# Antibody substitutions at the surface of Cronobacter AcpT

The target is the 4'-phosphopantetheinyl transferase AcpT from Cronobacter. The site is a patch of helices and adjoining loops, approached by an antibody Fv. All structures and outcomes here are model predictions, so experiments might show different effects.

Target sequence: MPSLSTPQAVARWLSPALRAQQPSGKRQASWLAGRVMLAWAVGTRGLPPLETDPHGKPFLPHRPELAFNLSHSDGVVALTLSDAGAVGCDIERIRPRGSWPSLARAIFSEEEQAMLSALPEEARLPAFWQCWTRREAHLKQRGGAVWELLQAPAILTPPEGVFLSDCRIEDLQIAVCACVPCKDIGKRLESLTLASL

Starting Fv: VH: EVKLEESGGGLVQPGGSMKLSCAASGFNFNFYLINWVRQSPEKGLEWVAEILQFEDKRAIYYAESVKERFTILRDDSKSSVYLQMNSLRAEDTGIYYCSRIDILYFAEFIDYFDVWGAGTTVTVSS VL: DIQMTQSPTSLSASVGETVTITCRTSENVYNLLTWYQQKQGKSPQVLVYNAGNLEDGVPSRFSGSGSGTQYSLKINSLQPEDFGTYYCQHQVYYPLTFGGGTKLEIK

Folding the sequences together gives this model.
Amino acid sequence: MPSLSTPQAVARWLSPALRAQQPSGKRQASWLAGRVMLAWAVGTRGLPPLETDPHGKPFLPHRPELAFNLSHSDGVVALTLSDAGAVGCDIERIRPRGSWPSLARAIFSEEEQAMLSALPEEARLPAFWQCWTRREAHLKQRGGAVWELLQAPAILTPPEGVFLSDCRIEDLQIAVCACVPCKDIGKRLESLTLASL
Amino acid sequence: EVKLEESGGGLVQPGGSMKLSCAASGFNFNFYLINWVRQSPEKGLEWVAEILQFEDKRAIYYAESVKERFTILRDDSKSSVYLQMNSLRAEDTGIYYCSRIDILYFAEFIDYFDVWGAGTTVTVSS
Amino acid sequence: DIQMTQSPTSLSASVGETVTITCRTSENVYNLLTWYQQKQGKSPQVLVYNAGNLEDGVPSRFSGSGSGTQYSLKINSLQPEDFGTYYCQHQVYYPLTFGGGTKLEIK
Repeated sequence: MPSLSTPQAVARWLSPALRAQQPSGKRQASWLAGRVMLAWAVGTRGLPPLETDPHGKPFLPHRPELAFNLSHSDGVVALTLSDAGAVGCDIERIRPRGSWPSLARAIFSEEEQAMLSALPEEARLPAFWQCWTRREAHLKQRGGAVWELLQAPAILTPPEGVFLSDCRIEDLQIAVCACVPCKDIGKRLESLTLASL
Repeated sequence: EVKLEESGGGLVQPGGSMKLSCAASGFNFNFYLINWVRQSPEKGLEWVAEILQFEDKRAIYYAESVKERFTILRDDSKSSVYLQMNSLRAEDTGIYYCSRIDILYFAEFIDYFDVWGAGTTVTVSS
Repeated sequence: DIQMTQSPTSLSASVGETVTITCRTSENVYNLLTWYQQKQGKSPQVLVYNAGNLEDGVPSRFSGSGSGTQYSLKINSLQPEDFGTYYCQHQVYYPLTFGGGTKLEIK
């Protein structure tokens, strides 16, 4: 929610040193909202600066037992926390997107393309976003570089020790990738509002 | 440093053929949909064709008005995209731009043409 | 195909005025609408994406709004460098069509 990036929420939950890391431009609001949500979820007022791994995935240097991942799409922010190893998440609003057929043909495996082609036309767009979010969650779980998204293996057969789960909430497609089984994520979601802060 | 540069335009008779080139520099083709967009006084801006190519996979789309007459091609070794235009008609006259759409921002920012070349003029006239 | 109808087709205004350009679409475009500015002799440049978001580096006197099938571009406190032609474009499905353009001339 963009409301998590208000000056009041930022001042309450984020340290000045962390706020100094904020980007400018179109990514700022979602960046701030994600850090506020993280601070709330871990119970830390004045959240200190995060560090990043070699490919830019942020982590909590003072809480190495906690893994997390953030995702945002169209005014919504998702956070996944785990004490059982690396996690990734991705959230996308299911909407018509002009270039999605080009991306599916160029990036998806033959198996994924065959699955999409076998569906009725009206079901193809949601299935595209399901494949996309699972690929993004998997990439983010392993801390991969963004260009590896173009080379990611099929979501239909995840590697050993990798677990994917996805759900649809209204028009949002959500995927989570973890090192342990992560079933029924739709029943385990919590919503954060400005009033809770 | 990000540049798209079109070439190959000129005068051609109806029914003739012409090949346009778009040379790219300063960015990695793999992360972008490359498009041809044309402009005429009568029709304004009109999308013509799009190519996305990654390794041995590709996706190509054409506007209905040019389908089966135009062919878009990409050569990564030369950082170039081409538009082969056959069976040209008077209504194909215009300025042809090469442009790109960032696929890394696809889910967030969608399908706008963020960089355009300066254009190359095609005139189809007897 | 989605038809994009811009109005007015042309517009003359003085420096310092506020102008509004509209784009009507033949079907819902879900705020997936982009505004471009094209100055004389130049290629188009993006101003606003997703109906209301300013591209980085665009002056704050530009703003976009709208939903469904009706969208607007507003230019507050018009400057001499704002003359040119403005186009809307949808991002919903192929073909990605453009409006017919609005030519803005500064008196």

Numbering is sequential along each chain rather than by an antibody scheme. Antibody residues are marked heavy or light, and all others belong to the target. Each candidate is made from the running best, initially the starting Fv, and compared with it.

## Heavy CDR2 and CDR3

Consider phenylalanine in place of heavy Leu104, which is predicted to leave binding much as it is. This CDR3 leucine rests on Val146. The ring reaches Leu149 and Leu150 too, while heavy Leu52 loses Leu103. Broader hydrophobic contact brings no net gain, and the starting Fv stays.

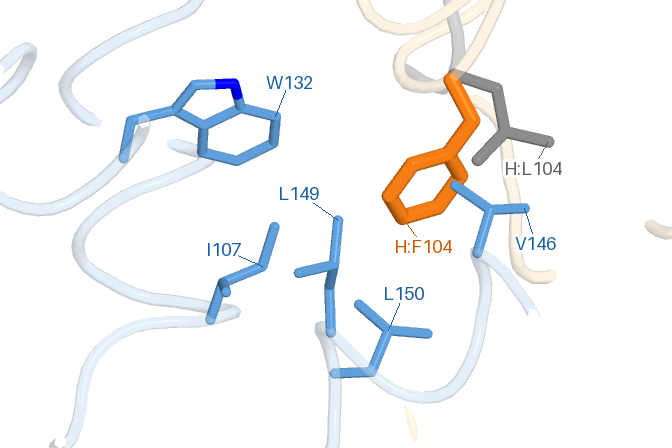
Phenylalanine (orange) in place of heavy Leu104 (gray), with target Val146, Leu149 and Leu150 in blue. The close-ups each come from a single predicted structure, whose polar contacts are dashed; the text goes by what most predictions agree on, which may be fewer bonds.

Between the running best and a candidate with glycine in place of heavy Phe54 and threonine in place of heavy Leu104, the better predicted binder is the running best. The candidate has no reliable pose. The CDR2 phenylalanine covers Leu150 and Gln151, and the leucine Val146, so shrinking both may remove too much nonpolar surface.

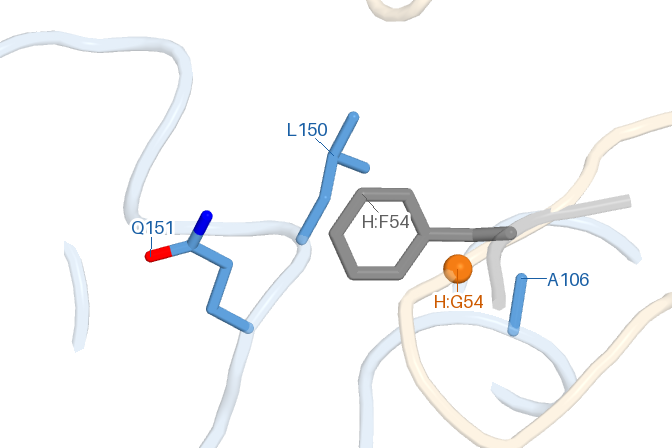
Glycine in place of heavy Phe54, with target Ala106, Leu150 and Gln151.

With tryptophan in place of heavy Lys57 and glutamine in place of heavy Phe109, predicted engagement fades sharply. The lysine lies against Ala106 and hydrogen-bonds to the Phe108 backbone, while the phenylalanine leans on Lys26. No convincing pose emerges, and either substitution could be responsible.

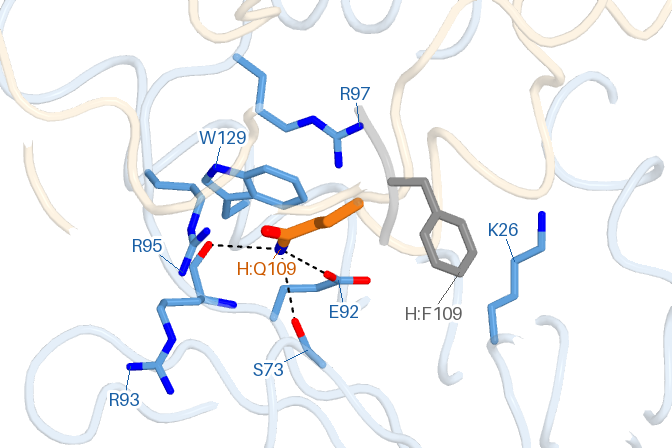
Glutamine in place of heavy Phe109, with target Lys26, Arg95 and Arg97.

## Light CDR3 and heavy CDR2

Consider tryptophan in place of light Leu96, which improves modelled binding. The leucine only grazes Gly98, whereas the indole packs against Gly98 and Ser99. Heavy Phe106 also gains Val146, and light Tyr94 leaves Gly98. Small target residues expose their backbone, which a broad ring plausibly covers well. This candidate becomes the running best.

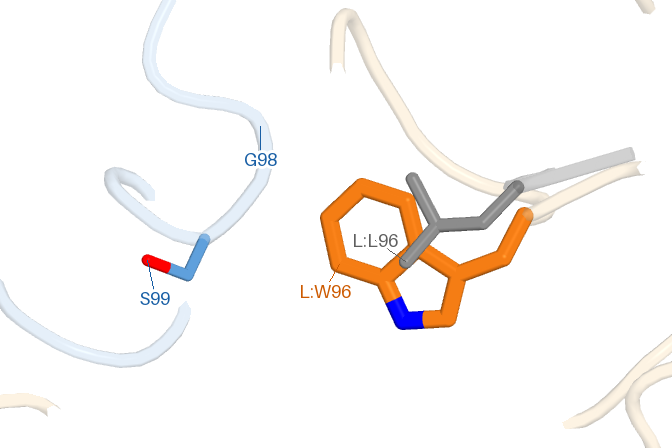
Tryptophan in place of light Leu96, with target Gly98 and Ser99.

Of the running best and a candidate with glycine in place of heavy Glu55, neither is predicted to bind better. The glutamate's hydrogen bond to Gln151 disappears, and heavy Phe54 trades Gln151 for Ile107. That bond seems dispensable, but the substitution is not kept.

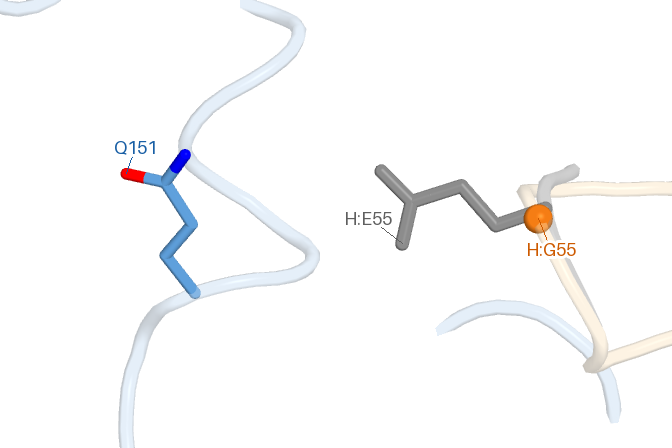
Glycine in place of heavy Glu55, with target Gln151.

With lysine in place of heavy Leu52 and glutamine in place of heavy Ile110, computed engagement falls steeply. The leucine sits on Ser102, Leu103 and Ala106, while the CDR3 isoleucine merely brushes Arg97. Burying a charge against that helix could be costly, though the pair is inseparable and yields no dependable pose.

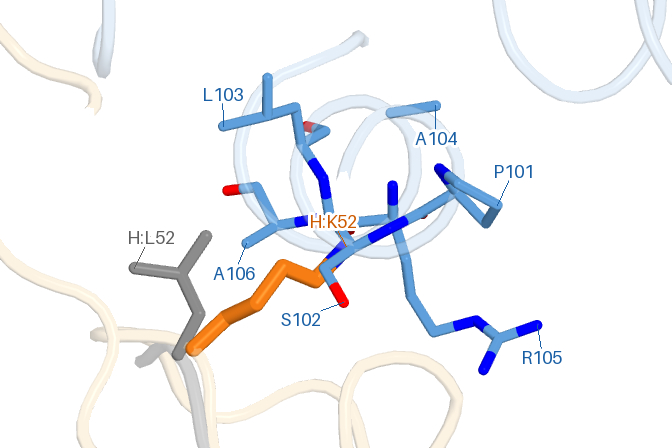
Lysine in place of heavy Leu52, laid onto the earlier pose beside target Ser102, Leu103 and Ala106.

## Both chains around the target's loops

Consider phenylalanine in place of heavy Glu50, histidine in place of light Asp56 and isoleucine in place of light Val92, which together greatly worsen predicted binding. The original residues respectively hydrogen-bond to Ser102, hydrogen-bond to the Lys26 backbone and pack on Pro96. Phenylalanine cannot replace the bond to Ser102, but without a settled pose the cause is uncertain.

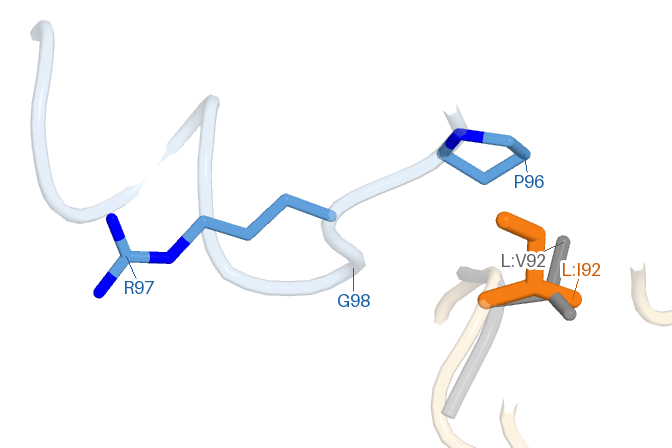
Isoleucine in place of light Val92, laid onto the earlier pose beside target Pro96, Arg97 and Gly98.

Against a candidate with tyrosine in place of heavy Glu108 and methionine in place of light Val92, the running best is by far the better predicted binder. The CDR3 glutamate only skims Lys26, His72, Asp74 and Arg95. The compact valine may fit Pro96 better than longer side chains do, although this candidate also lacks a credible pose.

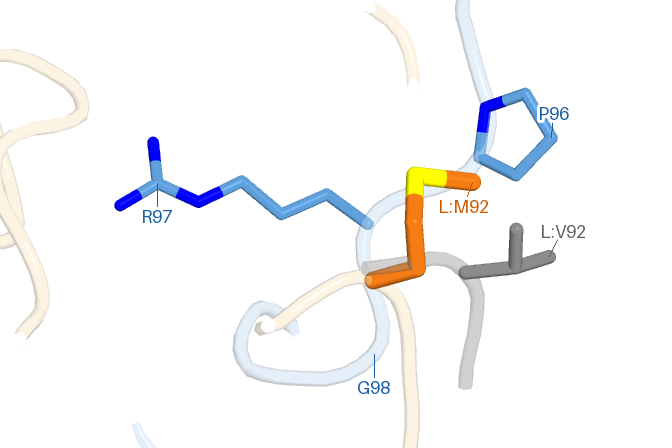
Methionine in place of light Val92, with target Pro96, Arg97 and Gly98.

With phenylalanine in place of heavy Asn30 and glutamine in place of heavy Leu33, expected engagement drops markedly. These CDR1 residues make only glancing contact, the asparagine with Leu150 and the leucine with Ser99 and Ser102. Such slight contacts do not explain why the model finds no firm pose.

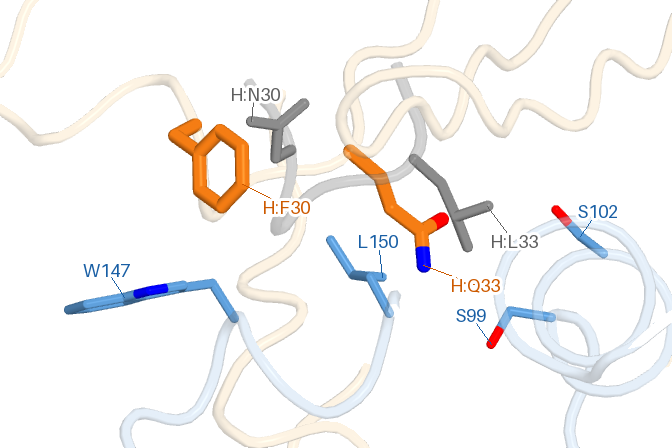
Phenylalanine in place of heavy Asn30 and glutamine in place of heavy Leu33, with target Ser99, Ser102 and Leu150.

## Heavy CDR3 and its partners

Consider leucine in place of heavy Phe106, tyrosine in place of heavy Ile110 and alanine in place of light Asp56, which leave predicted binding about level. Packing on Glu136 and Val146 goes, as does the bond to the Lys26 backbone, and the tyrosine grazes Arg95 instead of Arg97. Other contacts with Lys26, Arg95 and Arg97 also lapse. None appears essential, and the running best stands.

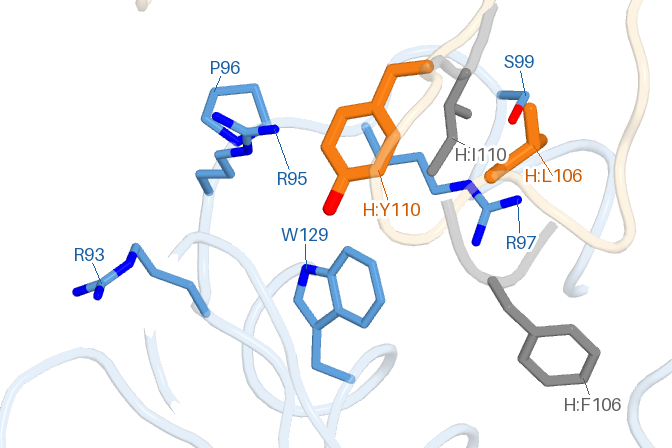
Leucine in place of heavy Phe106 and tyrosine in place of heavy Ile110, with the old binder laid onto the new pose beside target Arg95 and Arg97.

Between the running best and a candidate with tyrosines in place of heavy Glu108 and heavy Asp111, predictions strongly favor the running best. The glutamate is peripheral, but the aspartate hydrogen-bonds to the Gly98 and Ser99 backbone and to Ser99 itself. A bulky ring probably cannot reproduce that network, and no trustworthy pose is found.

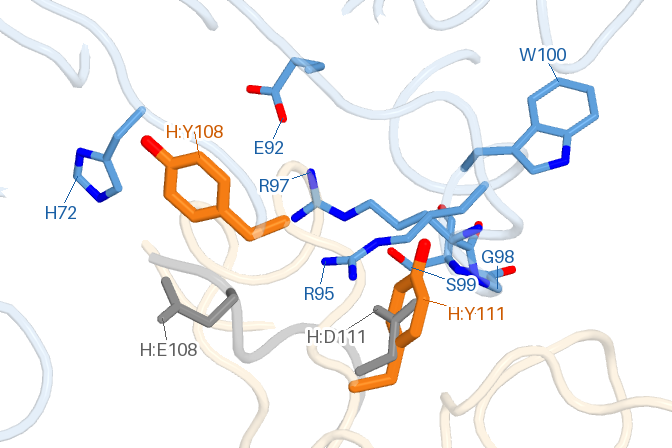
Tyrosines in place of heavy Glu108 and heavy Asp111, laid onto the earlier pose beside target His72, Arg97, Gly98 and Ser99.

With valine in place of heavy Phe54, lysine in place of heavy Phe106 and isoleucine in place of light Val29, predicted engagement intensifies. The valine keeps Leu150 and exchanges Gln151 for Ala106, and heavy Leu104 gains Leu150. The lysine gives up Glu136 and Val146, while light position 29, in CDR1, has no steady contact before or after. The salt bridge from light Glu55 to Lys26 is among other losses. Closer packing around Leu150 may help, but no substitution is isolated. All three are carried forward.

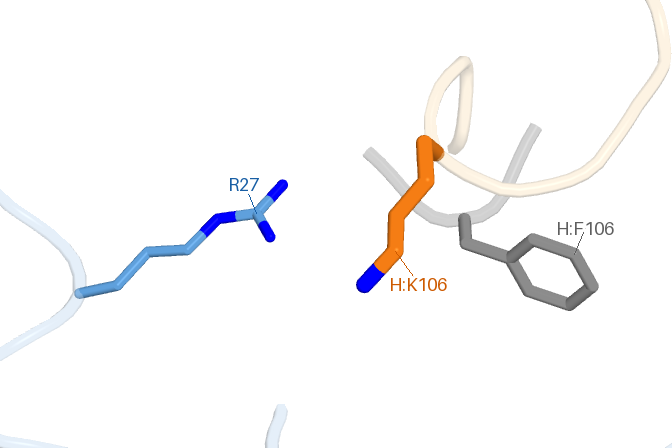
Lysine in place of heavy Phe106, with the old binder laid onto the new pose beside target Arg27.

Consider tyrosine in place of heavy Leu104, alanine in place of heavy Asp111 and valine in place of light Leu54, which worsen modelled binding. The tyrosine leaves Leu150 for Trp132, Glu136, Val146 and Leu149, hydrogen-bonding to Glu136. Light position 54 grazes Lys26 either way. Alanine forfeits the bonds to Gly98 and Ser99, a loss that may outweigh the new packing.

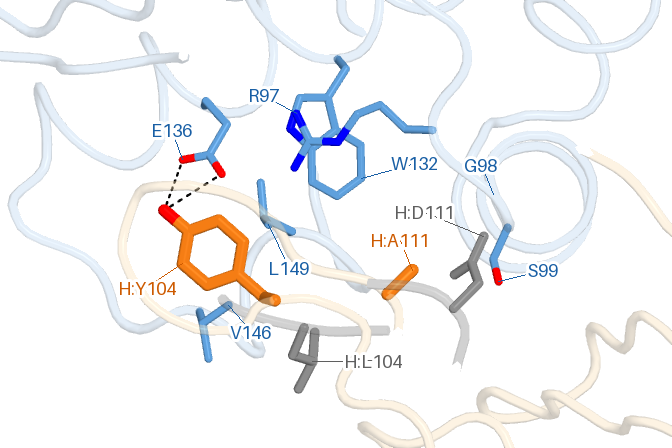
Tyrosine in place of heavy Leu104 and alanine in place of heavy Asp111, with target Gly98, Ser99, Trp132 and Glu136.

Of the running best and a candidate with tryptophan in place of heavy Lys106, neither has a predicted edge. Where lysine has no steady partner, tryptophan meets Arg97, Ser99, Trp100, Leu103, Phe128 and Trp129. However, heavy Ile103 loses its backbone bond to Arg97, and heavy Asp111 its packing on Ser99. Gains and losses may cancel, and the lysine stays.

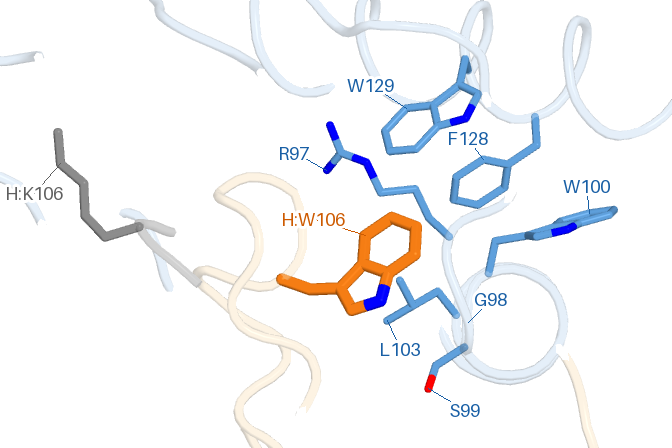
Tryptophan in place of heavy Lys106, with the old binder laid onto the new pose beside target Trp100, Leu103, Phe128 and Trp129.

## The Pro96–Arg105 stretch and the periphery

With serine in place of heavy Ala59, threonine in place of heavy Ile103 and phenylalanine in place of light Leu32, computed engagement weakens greatly. The CDR2 serine keeps Ser102 and Arg105 and adds a hydrogen bond to Ser102. The CDR1 phenylalanine extends from Pro96 to Arg95. The CDR3 threonine retains Leu103 but not the backbone bond to Arg97. Heavy Tyr61, heavy Leu104 and heavy Asp111 all lose packing, suggesting a poorer overall fit.

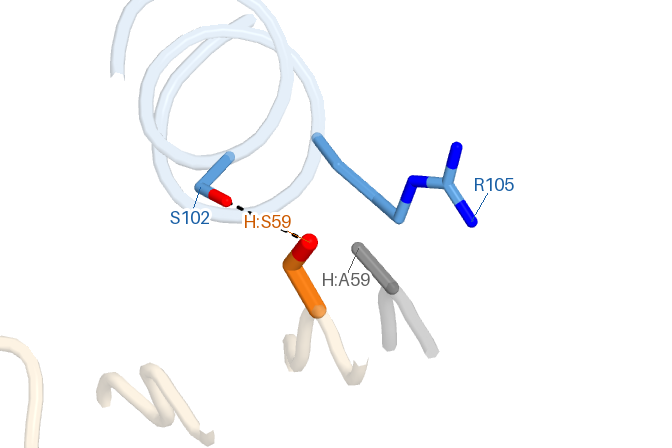
Serine in place of heavy Ala59, with target Ser102 and Arg105.

Consider tyrosine in place of heavy Glu108 alone, which hardly alters predicted binding. The glutamate lies near the like-charged Glu92, and the tyrosine just brushes Arg27. Removing that possible repulsion gains nothing, so the substitution is not kept. Its neutrality suggests that the partner substitutions caused the earlier declines, although the background differs.

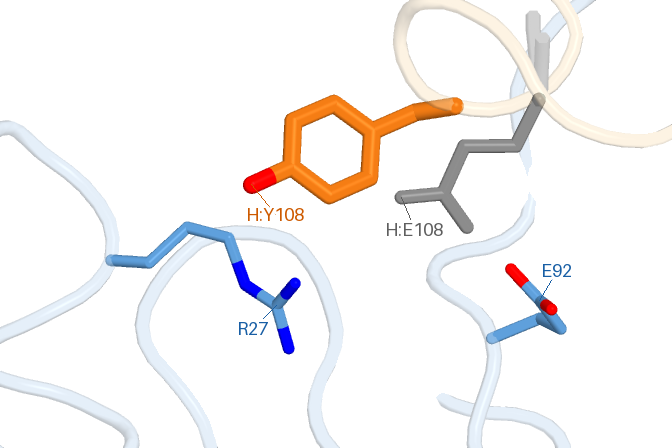
Tyrosine in place of heavy Glu108, with target Arg27 and Glu92.

Between the running best and a candidate with phenylalanine in place of heavy Tyr105 and glutamate in place of light Tyr30, the better predicted binder is the candidate. The CDR3 tyrosine has no steady contact, whereas phenylalanine packs on Val146. The CDR1 glutamate retains Pro96, and heavy Phe109 gains packing on Arg97. A ring without a hydroxyl may suit Val146, and an acid the arginine-rich loop, but their contributions cannot be separated. Both are kept.

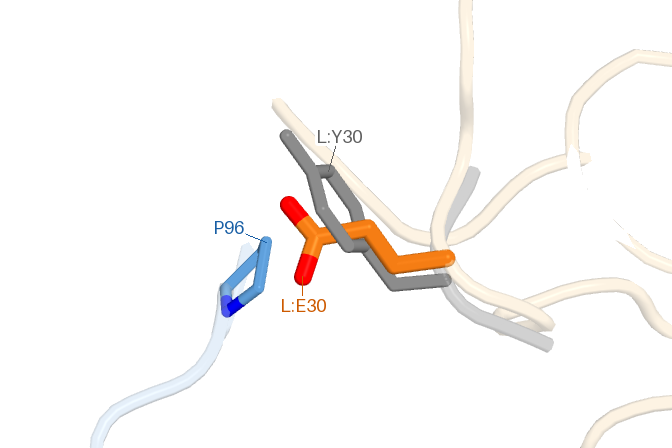
Glutamate in place of light Tyr30, with target Pro96.

## What the target wants from a binder

The last candidate is the overall best, predicted to bind far better than the starting Fv through an interface modelled with moderate confidence. It carries heavy Val54, Phe105 and Lys106, and light Ile29, Glu30 and Trp96.

Final Fv: VH: EVKLEESGGGLVQPGGSMKLSCAASGFNFNFYLINWVRQSPEKGLEWVAEILQVEDKRAIYYAESVKERFTILRDDSKSSVYLQMNSLRAEDTGIYYCSRIDILFKAEFIDYFDVWGAGTTVTVSS VL: DIQMTQSPTSLSASVGETVTITCRTSENIENLLTWYQQKQGKSPQVLVYNAGNLEDGVPSRFSGSGSGTQYSLKINSLQPEDFGTYYCQHQVYYPWTFGGGTKLEIK

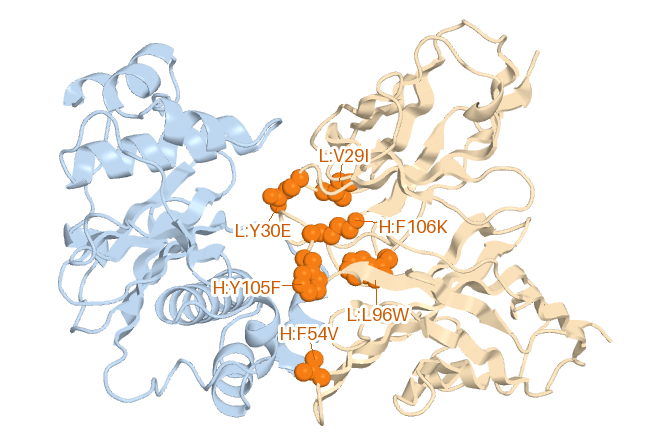
The final complex, with the target pale blue, the binder pale orange and side chains that differ from the start as orange spheres.

At Gly98 and Ser99, the predictions favor a broad ring at light position 96, the only gain traced to a single substitution. They also favor a short hydrogen-bond acceptor there, heavy Asp111. Nearby, light Val92 covers Pro96, and the backbone of heavy Ile103 bonds to Arg97.

Along the Ser102–Ala106 helix, the favored design places nonpolar heavy Leu52 and Ala59 beside hydrogen-bonding heavy Glu50, heavy Lys57 and light Tyr94. The patch around Val146, Trp147 and Leu150 takes hydrophobic side chains: heavy Phe31, Val54, Leu104 and Phe105.

The predictions disfavor replacing heavy Asp111, charging heavy position 52, enlarging light Val92 and shrinking heavy positions 54 and 104 together, though all this evidence comes from combined substitutions. Heavy positions 55, 106 and 108 appear tolerant, and extra aromatic contact at heavy 104 or 106 does not by itself improve predicted binding.